Editing an antibody Fv against PH0637

The target is UPF0111 protein PH0637 from Pyrococcus horikoshii: MIKMQVWKKLFAKSPFKPLIRHAEVVVQTVETLEKALDSWARGDYENMKEYAKKVDDLEDIADKIKSELRDSITSKLLMPVQRTDILEYLHMQDKIADAAEDTAKWLLIKRNLDSIPNDIKDIILKMGKESIKAAKLVYEAIKQLDNVLESGFAEKEIKKEYKIIKQIEEVESKIDGLDSKLMEIVFTSELDWKDGLYILNIARTLSNISDKAKDTAERIRVLMNK

The starting Fv, with its heavy and light chains each numbered sequentially: VH: QVQLVQSGAEVKKPGASVKVSCETSGYTFTRYGISWVRQAPGHGLEWMGWISAYNGRTNYAQKLQGRVTMTTDTSTSTAYMELRSLRSDDTAVYYCARTSYLPGDWVRFDYWGQGTLVTVSS VL: DIQMTQSPSSVSASVGDRVTITCRASQGIYSYLAWFQHKPGKAPKLLIYKASTLESGVPSRFSGSGSGTDFTLTISSLQPEDFATYYCQQYNTFPYTFGQGTRLEIK

The structures and binding effects described here may be plausible, but all are computed and none is measured.

In the event of heavy W106Q with light Y32H and Y96D, affinity for the target will probably fall sharply. In the starting design, heavy W106 grazes target A41 and K121, light Y32 rests against target N118 and D119, and light Y96 hydrogen bonds to target N118. The edited Fv cannot be placed reliably, so there are no new contacts to read. Replacing large aromatics with smaller polar side chains may dismantle the surface that holds target N118, though no single edit can be blamed. The starting design remains the template, the best design so far and the base for further edits.

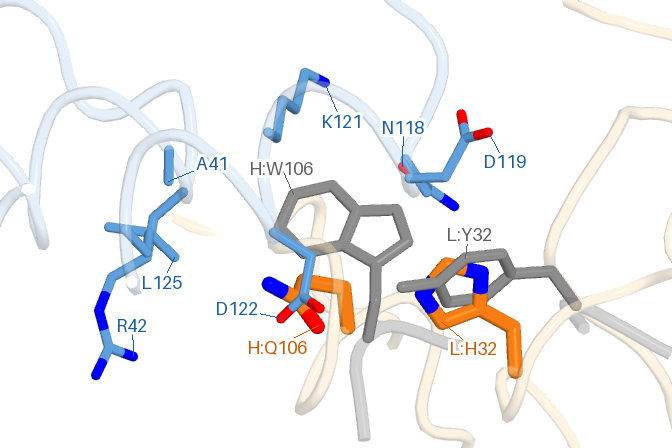
Light Y32H and heavy W106Q near target A41, N118, D119 and K121, with old side chains in gray, new ones in orange and target residues in blue. Dashes in these pictures mark polar contacts in a single prediction; the description keeps to bonds found in a majority of the models.

For the variant with heavy R31D, heavy P103F and light Y30S, the interface is predicted to bind better. Heavy P103 only brushes target D122, whereas the phenylalanine lies against target A41 and L125, nonpolar helix residues suited to a ring. Light Y30 in CDR-L1 leans on target D119 and I185. Serine gives up the isoleucine but stays against the aspartate and adds a hydrogen bond to it. Heavy position 31 has no lasting contact in either form. The credit cannot be divided, and all three edits enter the template.

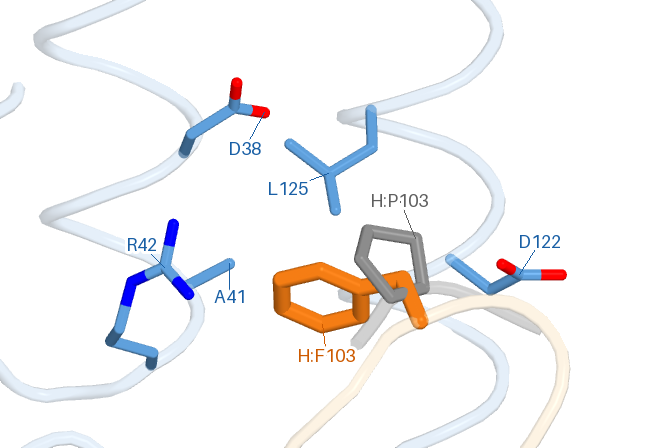
Heavy P103F beside target A41, R42, D122 and L125.

The interface after heavy F103P with light Q27R and A34N is plausibly more stable. The restored proline in CDR-H3 loses target A41 but keeps target L125, so the ring appears dispensable. Light Q27 already lies against target E190, a loop residue, and arginine adds a salt bridge to it. Light position 34 makes no steady contact as alanine or asparagine. The charge pair is the visible gain, but that does not establish it as the cause. All three edits are carried forward.

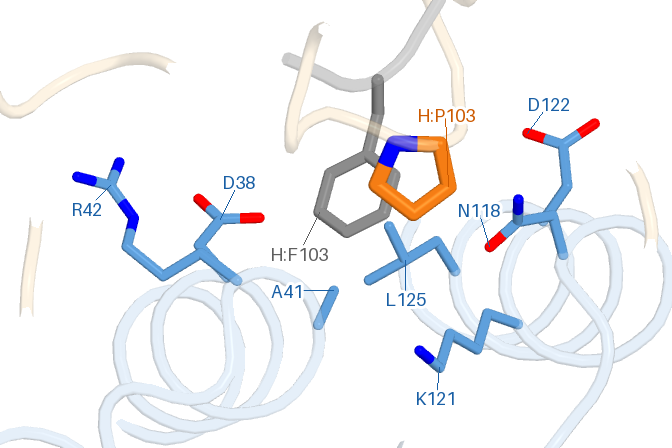
Heavy F103P with target A41, R42, D122 and L125.

Adding light R27Q and G28Y to the template should make binding no different. Glutamine stays against target E190 without the salt bridge, and the tyrosine just reaches target D119, which the glycine does not. Nearby, light Y32 gains contact with target D122, while light S30 loses its hydrogen bond to target D119. Either the gains and losses cancel or the salt bridge is worth little. The template is unchanged.

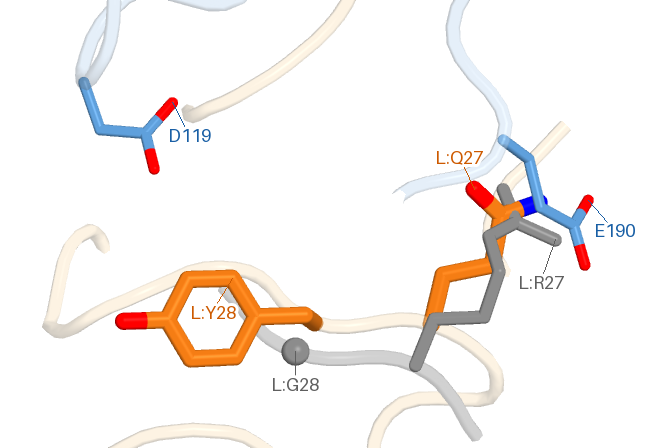
Light R27Q and G28Y with target D119 and E190.

In the event of heavy L102Y with light R27Q and N34A, affinity will probably decrease. The tyrosine settles against target R42, which the leucine only skims. Light Q27 loses the salt bridge and most of its contact with target E190, and light position 34 stays off the target. Since light R27Q is tolerated in the previous design, suspicion falls more on the bulky tyrosine or the missing asparagine, though neither is isolated. None of these edits is kept.

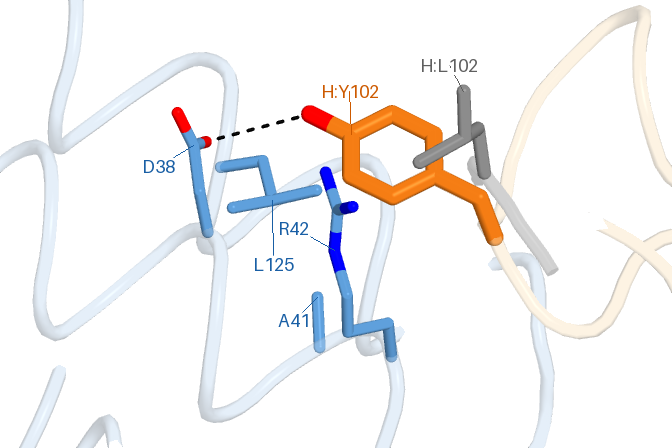
Heavy L102Y near target D38, A41, R42 and L125.

For the light R27K, T93Y and F94Y variant, the modelled interface binds better. Lysine preserves the salt bridge with target E190. In CDR-L3, light T93 hardly reaches target P117, while tyrosine lies against it, a familiar pairing of an aromatic face with a proline ring. Light Y94 covers target D114 as the phenylalanine does, but has a polar tip that may suit an acidic neighbour. Elsewhere, light Y32 picks up target D122, and heavy N55 loses its hydrogen bond to the backbone of target G43. The proline contact is a reasonable, unproven explanation for the gain. This design becomes the template.

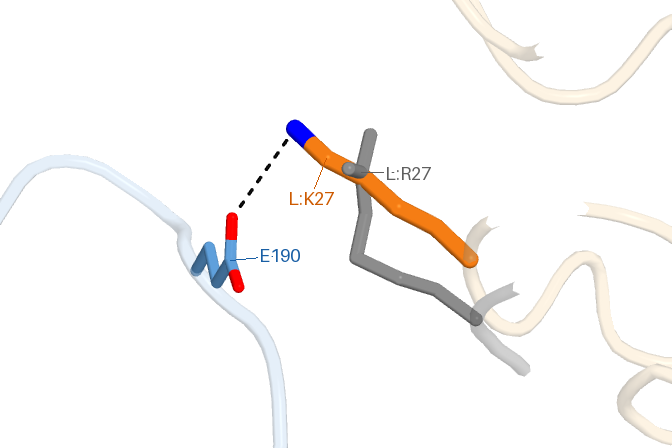
Light R27K beside target E190.

The interface after light G28R is plausibly as stable as before. Neither glycine nor arginine holds a contact with the target, so the added charge seems to find no partner. Heavy P103 and W106 move against target R42, while hydrogen bonds are lost between heavy Y54 and target D44 and between light Y96 and target N118. These shifts bring no net change, and the template keeps its glycine.

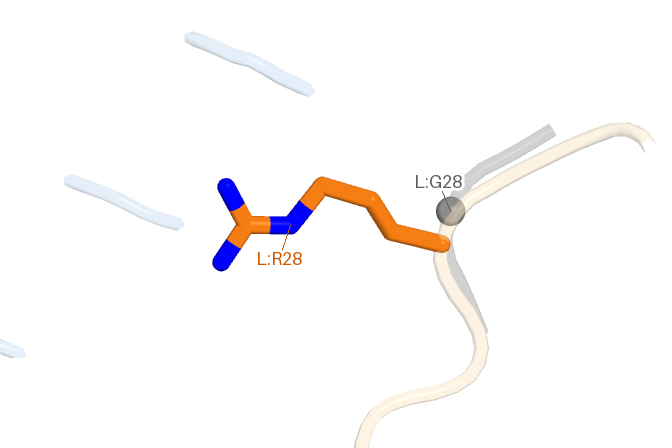
Light G28R, with no target residue close enough to be drawn.

Adding light K27Q and G28R together should leave binding about the same. Glutamine keeps touching target E190 but cannot form the salt bridge, and the arginine just grazes target T188. Heavy Y101 trades its packing against target R42 for a hydrogen bond, heavy P103 gains contact with that residue, and light Y96 loses its bond to target N118. Because light G28R alone is neutral, the comparison suggests that the charge at light position 27 contributes little. The template stays.

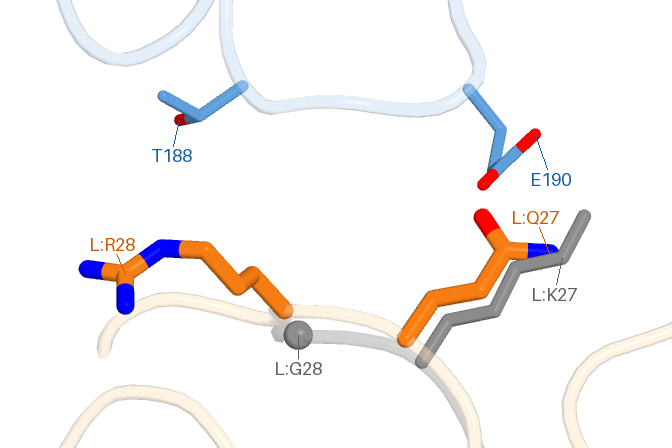
Light K27Q and G28R with target T188 and E190.

In the event of heavy R57W with light Y93L and Y96S, affinity will probably drop steeply. In the template, heavy R57 in CDR-H2 forms a salt bridge with target D114 and a hydrogen bond to the backbone of target R42. Light Y93 covers target P117, and light Y96 bonds to target N118. No trustworthy arrangement emerges for the edited complex. Tryptophan cannot pair with an acid as arginine does, leucine lacks the flat ring, and serine is probably too short to stand in for tyrosine. Both designs that replace light Y96 fare badly, but each has other substantial edits. These edits are dropped.

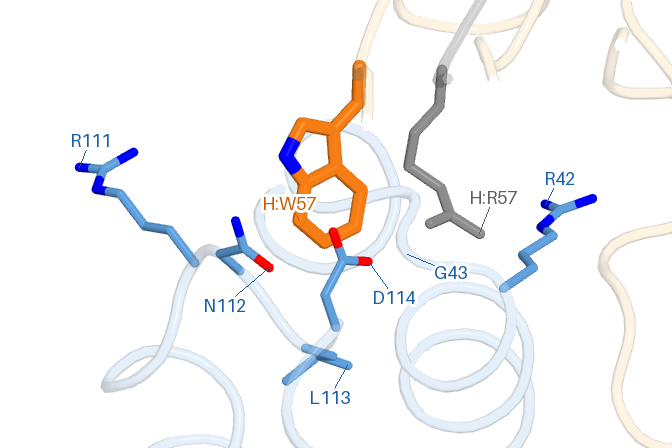
Heavy R57W among target R42, G43, N112 and D114.

For the light G28R, S31D and N34A variant, the interface is expected to bind no differently. The arginine makes only glancing contact with target T188, and light positions 31 and 34 have no steady target contact before or after. With so little changing at the interface, a neutral result is consistent with the contacts. The template is retained.

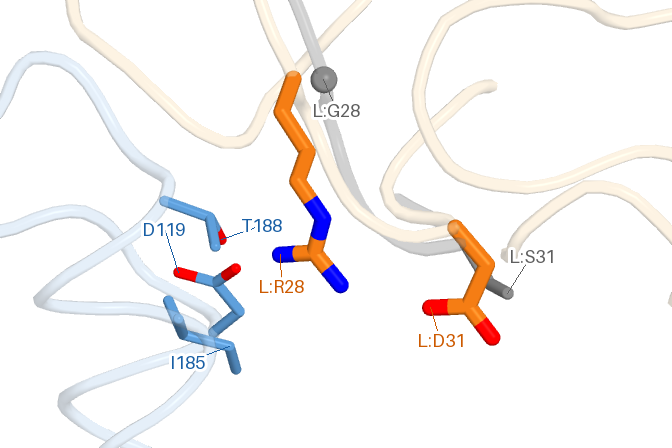
Light G28R and S31D near target D119, I185 and T188.

The interface after light S31D and N34A alone is plausibly less stable. Neither position engages the target, and the changes elsewhere are gains: heavy N59 meets target D114, and heavy P103 meets target D38 and R42. The contacts do not explain the decline. An aspartate may be unwelcome near this acidic part of the target, with light R28 offsetting it in the previous design, or light N34 may support the loops from within the Fv. Neither edit is adopted.

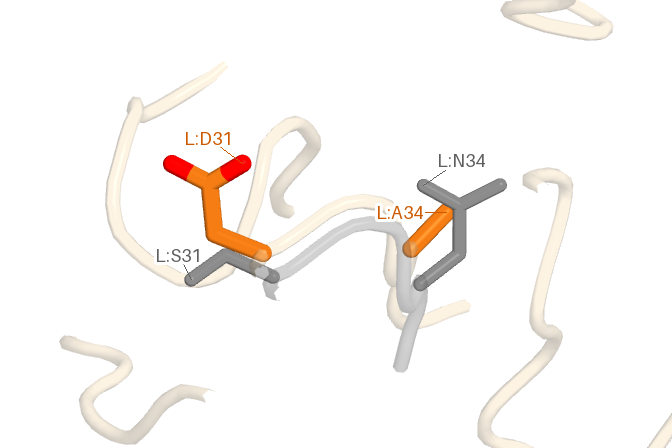
Light S31D and N34A, with no target residue near enough to be drawn.

Adding heavy L102K and light K27Q should make binding slightly tighter. Heavy L102 rests against target R42, whereas lysine barely reaches it, as might be expected of like charges. Light Q27 stays against target E190 and gives up the salt bridge. These reduced contacts do not account for the small gain. Light K27Q is neutral alongside light G28R, which points tentatively to the new lysine, perhaps through longer-range attraction to the site's acidic residues. Both edits join the template.

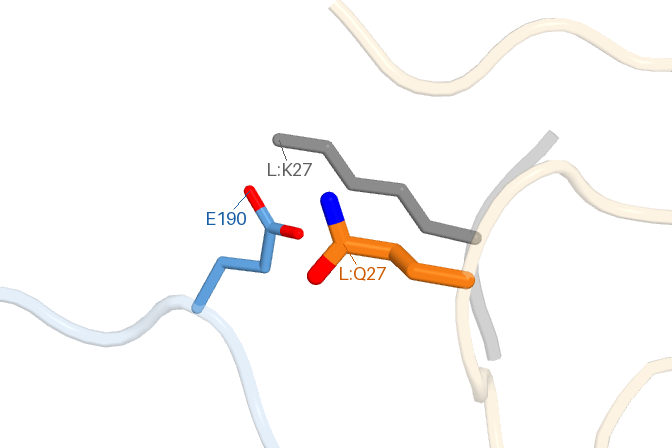
Light K27Q next to target E190.

In the event of light G28Y, S31D and N34A, affinity will probably stay put. The tyrosine brushes target D119 and I185, the other edited positions remain out of contact, and heavy Y54 no longer lies against target D44. Again light S31D and N34A are tolerated beside a large residue at light position 28. Tyrosine is uncharged, so charge compensation alone cannot explain that pattern. The template does not change.

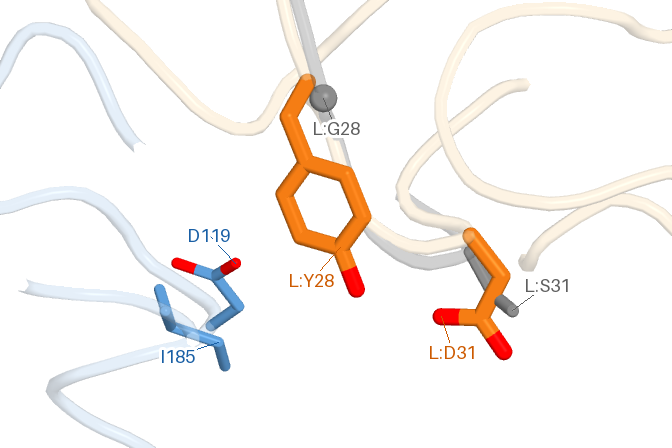
Light G28Y and S31D with target D119 and I185.

For the variant with heavy K102L, light G28S and light Y93T, the interface is predicted to bind slightly worse. Heavy position 102 only skims target R42 with either side chain, and light position 28 has no lasting contact as glycine or serine. The clearest change is at target P117, where threonine scarcely reaches the surface that tyrosine covers. This fits a modest benefit from the ring, although losing the heavy-chain lysine may contribute. The edits are set aside.

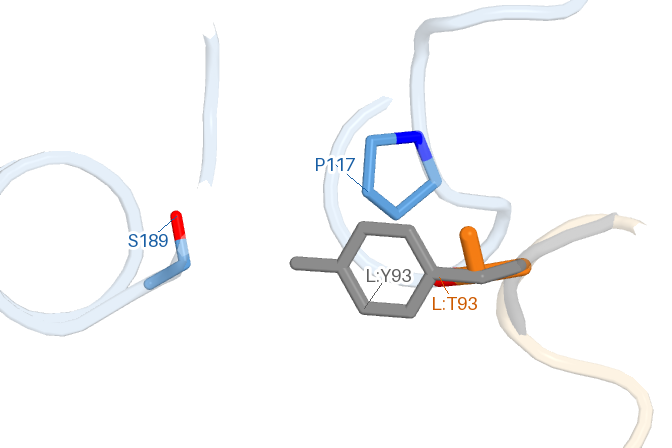
Light Y93T near target P117 and S189.

The interface after heavy P103Q is plausibly less stable. Proline sits against target R42 and L125, while glutamine leaves the arginine and lies along target L125 and K129. Heavy Y101 gains hydrogen bonds to target K121 and the backbone of target A41. However, the heavy G104 backbone loses its bond to target D122, heavy W106 comes off target K121, and heavy Y54 loses its bond to target N47. This lone edit appears to rearrange CDR-H3. Since phenylalanine also features here in an improved design, the position may need nonpolar character more than proline's rigidity. The template keeps proline.

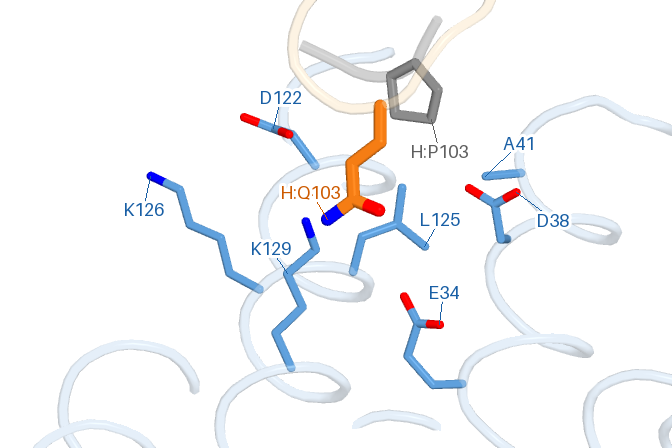
Heavy P103Q with target A41, D122, L125 and K129.

The best design overall is the template produced by heavy L102K and light K27Q. It differs from the start by heavy R31D and L102K and light Y30S, A34N, T93Y and F94Y, since heavy P103 and light Q27 have reverted. It is predicted to bind far better than the starting Fv, with a confidently modelled interface.

Its sequence is: VH: QVQLVQSGAEVKKPGASVKVSCETSGYTFTDYGISWVRQAPGHGLEWMGWISAYNGRTNYAQKLQGRVTMTTDTSTSTAYMELRSLRSDDTAVYYCARTSYKPGDWVRFDYWGQGTLVTVSS VL: DIQMTQSPSSVSASVGDRVTITCRASQGISSYLNWFQHKPGKAPKLLIYKASTLESGVPSRFSGSGSGTDFTLTISSLQPEDFATYYCQQYNYYPYTFGQGTRLEIK

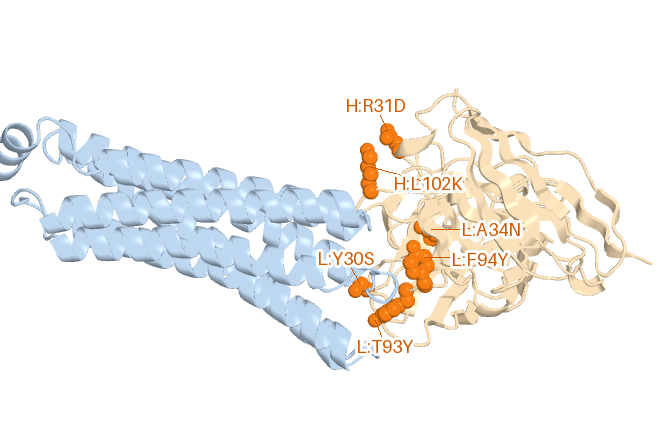
The whole final complex, with the target in pale blue, the binder in pale orange and side chains that differ from the start as orange spheres.

The predictions favor a binder that surrounds target N118, D119 and D122 with aromatic rings and hydrogen-bonding groups. Light Y32 and heavy W106 lie against target N118 and bond to target D122. Light Y96 and the backbones of light Y91 and N92 bond to target N118, while light N92 and a small hydroxyl side chain at light position 30 bond to target D119. The adjoining target loop is matched by a positive charge at heavy position 57 for target D114, supported by heavy N59 and light Y94, and by a ring at light position 93 for target P117. Across the site, heavy Y54 bonds to target D44 and N47, heavy Y101 holds target R42, and a nonpolar residue at heavy position 103 meets target L125.

Lysine at heavy position 102 and asparagine at light position 34 are favored more tentatively, with no clear basis in the contacts. A salt bridge to target E190 or a larger side chain at light position 28 appears to add little by itself. The predictions disfavor glutamine at heavy position 103, light S31D with N34A on their own, and above all combined edits that strip out the central aromatics or heavy R57.